Mutating an antibody Fv against the ubiquitin-like domain of DDI1 homolog 2

Target, the ubiquitin-like domain of Xenopus tropicalis protein DDI1 homolog 2: MLITVYCVRRDLSEVTFSLEVDGDFELENFRALCELESGIPASETLIVYAERPLTNNQRSLASYGLKDGDVVILRQRETPE

Starting Fv: VH: QVQLVQSGAEVKKPGSSVKVSCKASGGTYITISTSWVRQAPGQGLEWMGWISTVLGKINYAQKFQGRVIITADESSNTAYMELNSLKSEDTAVYYCAKKLLTYISIGGRKQWELTEIWGQGTMVTVSS VL: DIVLTQTPLSLPVSLGDQASISCRSSQSLLDSDGDNRLHWYLQKPGQSPKLLIYKASNRESGVPDRFSGSGSGTDFTLKISRVEAEDLGVYFCSQMSSNYSSTFGAGTKLELK

A model of the two together, with the target as the first chain:
């Protein structure tokens, strides 16, 4: 499936990129691909699909309902104060 | 096509408040952020503040801090700007602008495009 | 706050002329991606502002290629290669800082001689 990723960092820098992935991909692996494309450490990423955060790294993308042509929001977590 | 429709013109007395709405409709989109910008008659653009739904952040221009409240209701695709303690110098057209991630089809391919669109403006007149 | 200084404030032209509008920022607008956070808007008489150029040099969808943006850091230019009647109005530059604060330039009125 082809997934569009809208990425926004703490400083409001933004980029959009596409990833070709299998629906069997675990979220952990998807997060690692997002790190390679965005430069945001996987430990600092928050991924949102259909207004819901994706939080279980062992779930597949298809189990979250991701389909070909979908978009996800990738944002950098705020620094702890 | 997505469009933004703002609430109608208002006439207010000094010391009162106004709440302007900005509703997005049409098409398929994700709201990234909403900005509020005003323009006094014959003057330039003045940024009032902004809400980012994707970052969970709100910020106001210092000039309006304490008088402006910006909110969003994502279930109705509507953003709001409330300006309190109105003065005659608050007479202006109030615009909303949204940054959207919009879904489009080009040559049978489905794409997401980042766009910015503006509402039609809301005239607020403050007269003593 | 970041101050944006536009020059000229008024630019009288004939149709078909080349036009050039400057925006200078009090601070660098480069972000961590190497993009400049400077944007250009046109407000036609009686209308809302419309985004023309984002990140200094990228045309918004539907904007004619006679519009081009250039510059980096603190100095930016909008050029119109051949002015048409529909291009008349007020041009604003804007920025959004990493502190989540935005400002506009004072505007440049493009008008017929």
């Amino acid at each position: 499936m082809l997934i569009t990723v809208y990425c926004v960092r703490r400083d409001l820098s933004e980029v959009t990129f596409s990833l070709e992935v299998d629906g069997d991909f675990e979220l952990e692996n998807f997060r690692a691909l997002c790190e390679l494309e965005s430069g945001i450490p996987a430990s600092e990423t928050l991924i949102v699909y259909a207004e819901r955060p994706l939080t279980n790294n062992q779930r597949s993308l298809a189990s979250y309902g991701l389909k070909d042509g979908d978009v996800v929001i990738l944002r950098q977590r705020e620094t702890p104060e | 096509q997505v469009q933004l429709v703002q609430s109608g013109a208002e006439v207010k007395k000094p010391g009162s408040s106004v709440k302007v709405s900005c509703k997005a409709s049409g098409g398929t989109y994700i709201t990234i952020s909403t900005s509020w910008v005003r323009q006094a008659p014959g003057q330039g653009l003045e940024w009032m503040g902004w809400i980012s739904t994707v970052l969970g952040k709100i910020n106001y221009a210092q000039k309006f801090q304490g008088r402006v409240i910006i909110t969003a209701d994502e279930s109705s695709n509507t953003a709001y700007m409330e300006l309190n303690s109105l003065k005659s110098e608050d007479t202006a057209v109030y615009y909303c602008a949204k940054k959207l991630l919009t879904y489009i089809s080009i040559g049978g391919r489905k794409q997401w495009e980042l766009t910015e669109i503006w509402g039609q403006g809301t005239m607020v007149t403050v007269s003593s | 706050d970041i101050v944006l200084t536009q020059t000229p404030l008024s630019l009288p032209v004939s149709l078909g002329d080349q036009a050039s509008i400057s925006c200078r920022s009090s601070q660098s607008l480069l972000d961590s991606d190497g993009d400049n956070r400077l944007h250009w808007y046109l407000q036609k008489p009686g209308q809302s502002p419309k985004l023309l150029i984002y990140k200094a040099s990228n045309r918004e969808s539907g904007v004619p290629d006679r519009f081009s943006g250039s510059g980096s850091g603190t100095d930016f230019t909008l050029k119109i290669s051949r002015v048409e009647a529909e291009d008349l109005g007020v041009y604003f530059c804007s920025q959004m800082s990493s502190n989540y604060s935005s400002t506009f330039g004072a505007g440049t009125k493009l008008e017929l001689k």

The site was mostly a face of strands, including Thr4, Tyr6, Val8, Val71 and Ile73, with the charge-rich stretch from Arg9 to Glu14 alongside. The heavy chain covered the strands, while the light chain gathered around Asp11, Leu12 and Ser13. Binder residues carry H: or L:, target residues have no prefix, and numbering is sequential along each chain.

All structures were modelled and all binding effects predicted from them, with nothing measured. Each trial was made on, and compared with, the best design up to that point, called the parent.

Trial 1. With the binder carrying H:T102I, its affinity was predicted to hold steady. Neither threonine nor isoleucine kept contact with the target from this CDR-H3 position, so the added hydrophobic surface apparently had nothing to bury against. The parent stayed.

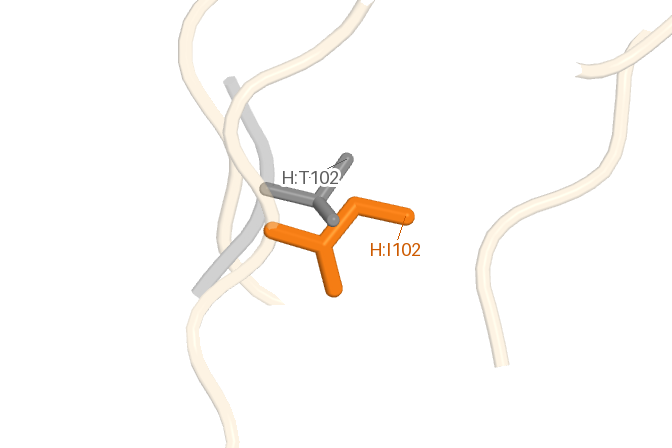
H:T102I, with no target residue near enough to draw; close-ups show the old side chain gray, the new one orange and target residues blue. The close-ups each come from a single predicted structure, whose polar contacts are dashed; the text follows the consensus of the predictions, so the two can differ.

Trial 2. Predicted affinity following H:L114R, with the parent as reference, decreased. H:Leu114 in CDR-H3 had rested against Tyr6, whereas arginine only grazed Tyr6 and Glu14. Trading a nonpolar contact for a charge that found no salt bridge probably explained the drop, and the mutation was discarded.

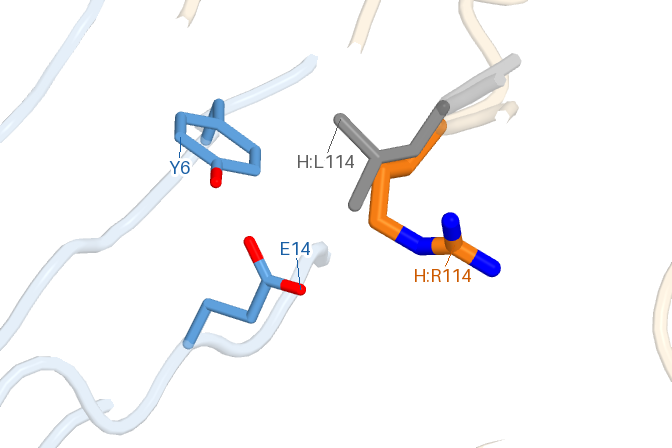
H:L114R with target Tyr6 and Glu14.

Trial 3. The way I see it, H:K57R was a non-event for predicted binding. The CDR-H2 lysine had formed a salt bridge with Glu78, which arginine hardly reached. Meanwhile H:Arg109 paired with Glu20 and Asp68, so either those bridges compensated or the original mattered little. Lysine stayed.

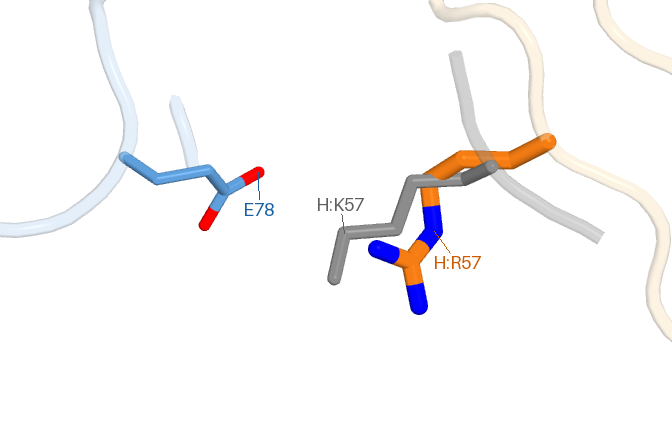
H:K57R with target Glu78.

Trial 4. When the binder carried L:S101L, its computed affinity stayed about level. This CDR-L3 position had no lasting target contact as serine or leucine, and the rest of the interface was unchanged. The mutation was not kept.

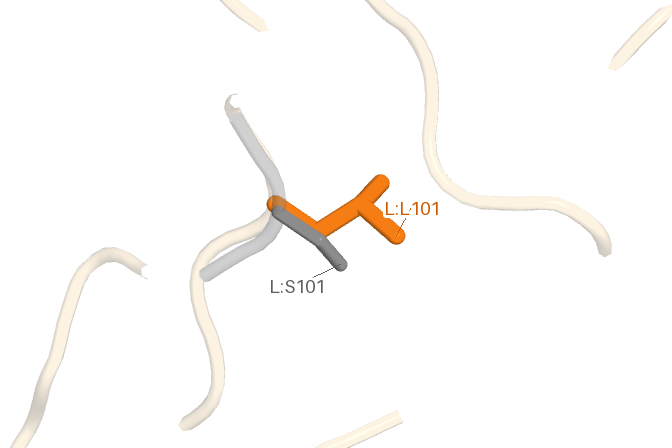
L:S101L, with no target residue near enough to draw.

Trial 5. After H:V54W and H:K57N together, predicted affinity fell far below the parent's. Tryptophan kept this CDR-H2 position's Ile73 contact and backbone hydrogen bond to Arg75, and also reached Val48 and Glu51. Asparagine lost Glu78 altogether. Since trial 3 had tolerated losing that bridge, I suspect the bulky ring, but neither mutation was tested alone. Both were dropped.

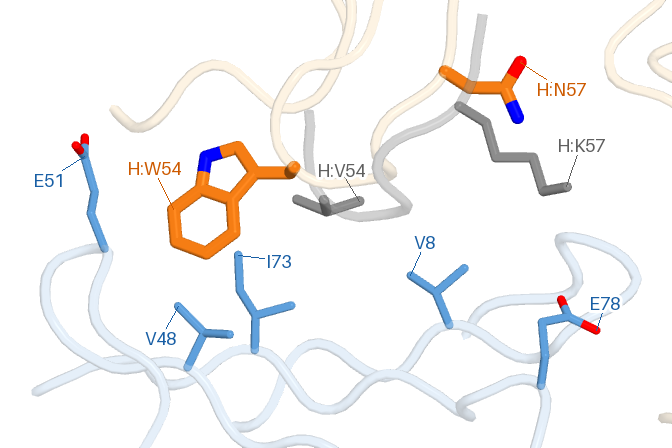
H:V54W and H:K57N with target Val8, Val48, Glu51, Ile73 and Glu78.

Trial 6. As I read it, H:L55Y with L:M96R was a large loss for predicted binding. H:Leu55 in CDR-H2 had lain against Val8, and L:Met96 in CDR-L3 against Leu12. The mutant could not be placed reliably on the target, so there were no new contacts to interpret. An enlarged side chain or a charge beside Leu12 could each have been responsible, and the parent stayed.

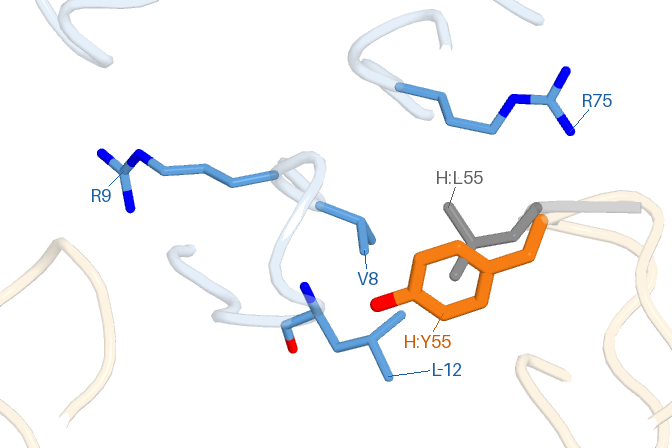
H:L55Y with target Val8, Arg9, Leu12 and Arg75.

Trial 7. With L:D33H in the binder, affinity was predicted to rise. The CDR-L1 aspartate had bridged to Arg9 and touched Ser13. Histidine gave up both interactions and leaned against Arg9 instead, while L:Arg37 settled against Asp11. With acidic Asp11 and Glu14 nearby, a largely neutral ring may have suited this spot better than another negative charge. This became the parent.

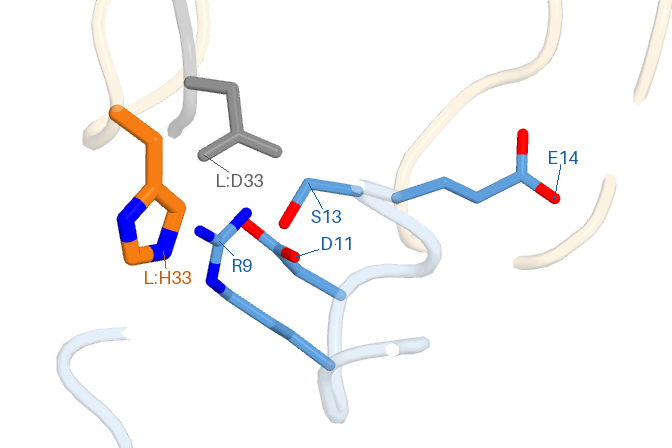
L:D33H with target Arg9, Asp11, Ser13 and Glu14.

Trial 8. Relative to the new parent, modelled affinity following H:I30R decreased. The CDR-H1 isoleucine had only brushed Val71 and Ile73, and arginine made a salt bridge with Glu51. That exposed ion pair perhaps failed to repay the cost of putting a charge beside a hydrophobic patch. Isoleucine stayed.

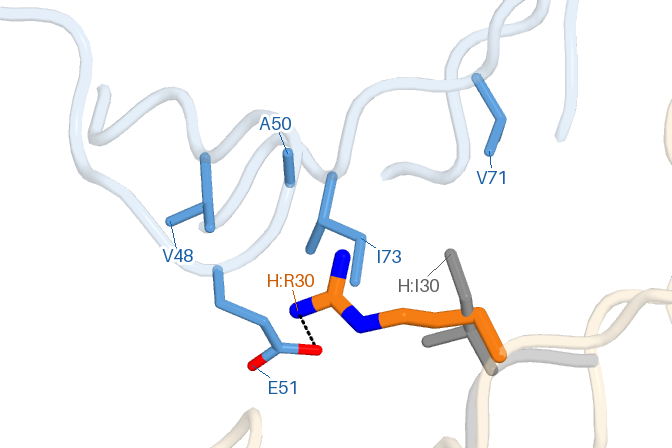
H:I30R with target Val48, Ala50, Glu51, Val71 and Ile73.

Trial 9. To my eye, H:L55I with L:H33D was a loss for predicted binding. Isoleucine touched Val8 and Leu12 but lacked leucine's backbone hydrogen bond to Arg75, while aspartate restored the Arg9 salt bridge. Undoing trial 7 could have accounted for the decline by itself, so this said little about isoleucine. Neither was kept.

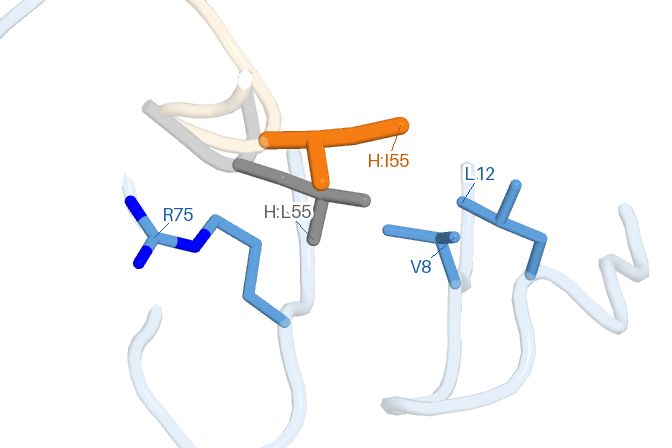
H:L55I with target Val8, Leu12 and Arg75.

Trial 10. With the binder carrying H:V54Q and L:D31Q, its affinity was expected to hold steady. H:Gln54 preserved valine's contacts with Ile73 and Arg75. In CDR-L1, L:Gln31 replaced a like-charge approach to Asp11 with a hydrogen bond to its backbone and touched Ser13. However, L:Arg37 lost its Asp11 salt bridge, so gains and losses may have cancelled. The parent stayed.

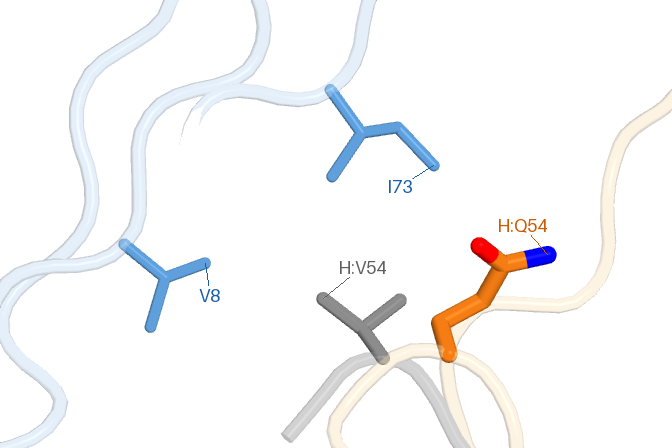
H:V54Q with target Val8 and Ile73.

Trial 11. Computed affinity following H:I32M decreased against the parent. Methionine kept this CDR-H1 position's Tyr6 contact and extended to Ile73, but H:Trp50 lost Leu12 and L:Arg37 lost its bridge to Asp11. The longer side chain may have shifted how the whole Fv sat. It was discarded.

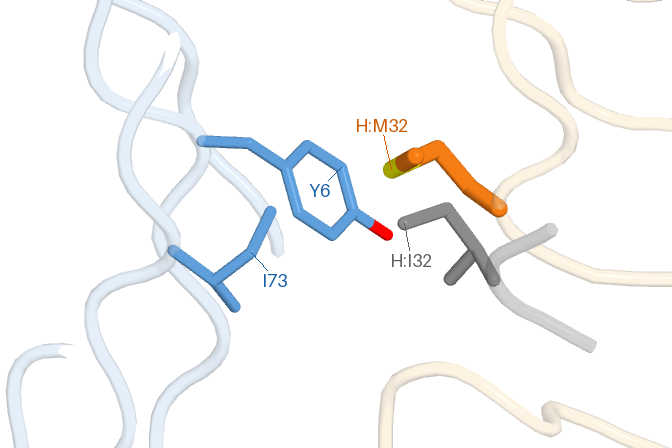
H:I32M with target Tyr6 and Ile73.

Trial 12. The way I see it, H:L101F was a heavy loss for predicted binding. The CDR-H3 leucine had sat against Tyr6, and phenylalanine touched both Tyr6 and Val71. Elsewhere H:Trp50 came off Leu12 and H:Lys99 loosened against Glu14, suggesting that the ring was too large to fit without displacing other contacts. Leucine stayed.

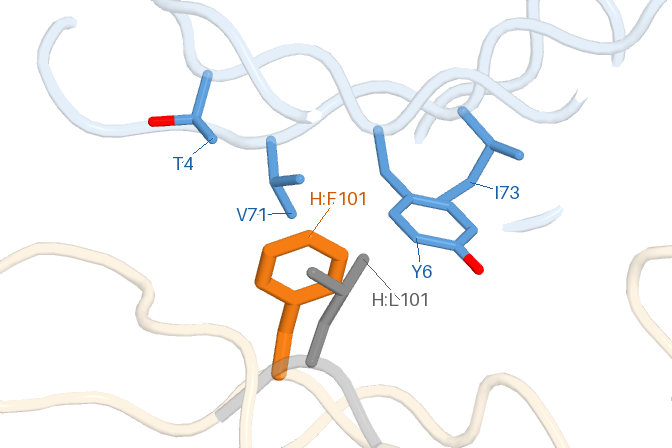
H:L101F with target Thr4, Tyr6, Val71 and Ile73.

Trial 13. When the binder carried H:L101I, its predicted affinity fell. Isoleucine also added Val71 to the Tyr6 contact, while H:Trp112 lost its packing against Thr4. Isoleucine matches leucine in size but branches nearer the backbone, so shape as well as bulk seemed to matter here. The parent was retained.

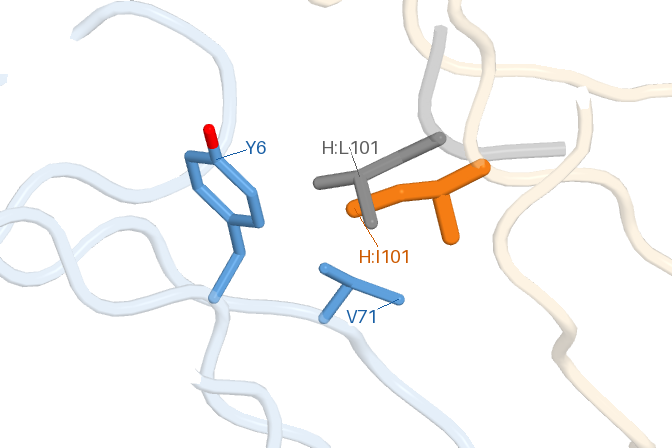
H:L101I with target Tyr6 and Val71.

Trial 14. Following H:I32V and H:K110R, predicted affinity increased over the parent's. The smaller valine still met Tyr6, and in CDR-H3 arginine lay against Gly69, where lysine had made no stable contact. H:Gln111 gained a hydrogen bond to Ser18, as did the H:Trp112 backbone to Thr4. CDR-H3 may have seated better, although both bonds had also appeared in trial 10 without a net benefit. Neither mutation could be credited alone, and both were carried forward.

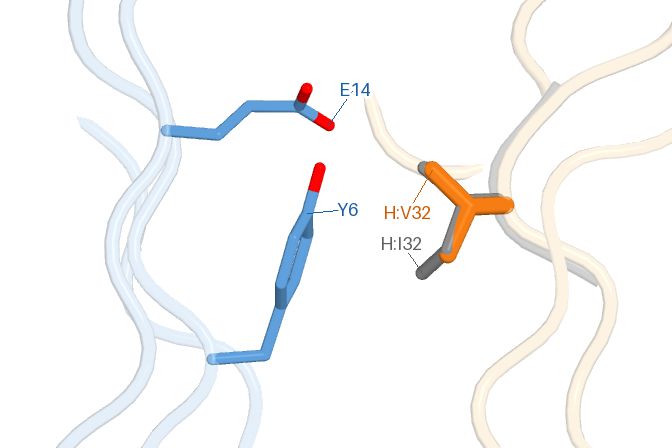
H:I32V with target Tyr6 and Glu14.

Trial 15. As I read it, H:L55Y alone was a large loss for predicted binding. Tyrosine kept leucine's Val8 contact, added Leu12 and hydrogen-bonded to the Leu12 backbone. Yet H:Gln111 lost Leu2 and Ser18, and the H:Trp112 backbone bond to Thr4 disappeared. The ring probably tilted the binder, and it could have been enough to explain trial 6. Leucine stayed.

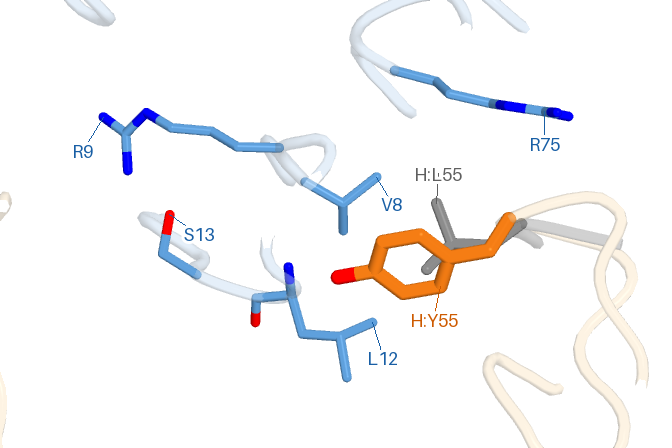
H:L55Y with target Val8, Arg9, Leu12, Ser13 and Arg75.

Trial 16. With L:S97I in the binder, affinity was predicted to stay about the same. The CDR-L3 serine had only skimmed Leu12, and isoleucine made no persistent contact. Neighboring L:Met96 and L:Ser98 lost contacts while L:His33 gained a hydrogen bond to Asp11, apparently an even exchange. The mutation was not kept.

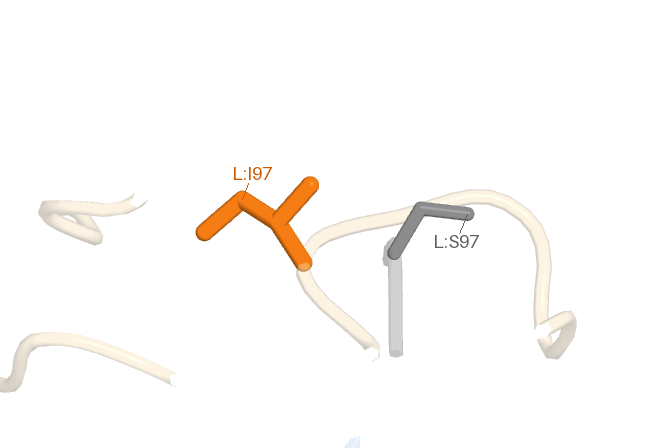
L:S97I, with no target residue near enough to draw.

Trial 17. Modelled affinity following L:Y100P, with the parent as reference, increased. Proline lay against Leu12 as tyrosine had, and L:His33 gained a hydrogen bond to Asp11 and contact with Ser13, though L:Met96 left Leu12. Proline may have stiffened CDR-L3 in a useful shape, but the contacts alone did not settle the reason. This became the parent.

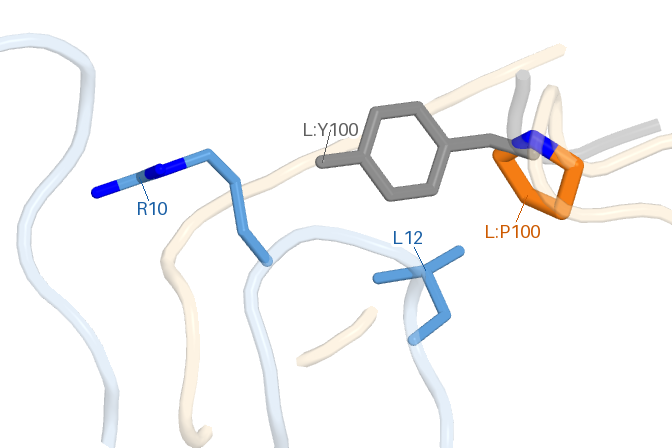
L:Y100P with target Arg10 and Leu12.

Trial 18. To my eye, H:W112D was a severe loss for predicted binding. The CDR-H3 tryptophan had covered Thr4 and Val71, with hydrogen bonds from its backbone to Thr4 and to the backbone of Gly69. Aspartate retained only a contact with Thr4. Losing the broad ring and bringing a negative charge near Asp70 probably both hurt, and tryptophan stayed.

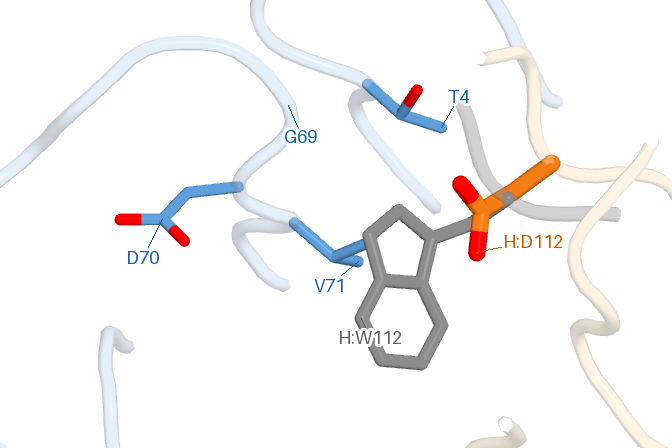
H:W112D with target Thr4, Gly69, Asp70 and Val71.

The best design overall came from trial 17 and carried H:I32V, H:K110R, L:D33H and L:Y100P. It was predicted to bind far better than the starting Fv, with a confidently modelled interface.

Final Fv: VH: QVQLVQSGAEVKKPGSSVKVSCKASGGTYITVSTSWVRQAPGQGLEWMGWISTVLGKINYAQKFQGRVIITADESSNTAYMELNSLKSEDTAVYYCAKKLLTYISIGGRRQWELTEIWGQGTMVTVSS VL: DIVLTQTPLSLPVSLGDQASISCRSSQSLLDSHGDNRLHWYLQKPGQSPKLLIYKASNRESGVPDRFSGSGSGTDFTLKISRVEAEDLGVYFCSQMSSNPSSTFGAGTKLELK

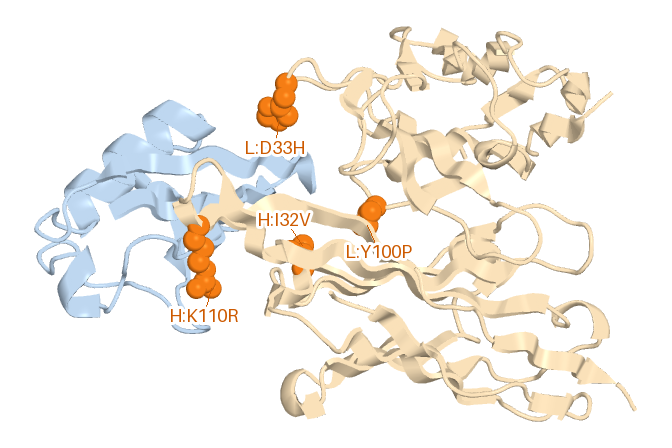
The final complex, with the target pale blue, the binder pale orange and side chains that differ from the start as orange spheres.

On the strand face, the predictions favored closely fitted nonpolar side chains: H:Val32, H:Leu101 and H:Leu114 around Tyr6, H:Leu55 at Val8, and H:Trp112 across Thr4 and Val71. H:Val54 met Ile73, where glutamine appeared tolerable in a paired change. Around this core, H:Arg109 bridged to Glu20 and Asp68, H:Lys99 to Glu14 and H:Lys57 to Glu78, while H:Arg110 lay against Gly69 and H:Gln111 bonded to Ser18.

Along Arg9 to Ser13, the predictions favored histidine over aspartate at L:33 and a compact proline at L:100, which shared Leu12 with H:Trp50. L:Arg37 supplied a positive partner for Asp11.

They disfavored aromatic rings at H:55 and H:101, and possibly H:54, along with isoleucine at H:101, methionine at H:32, and the charges tried at H:30, H:112 and H:114. Hydrophobic mutations that did not reach the target gained nothing, and an extra contact or salt bridge often came with weaker predicted binding, so each mutation had to be judged across the whole interface.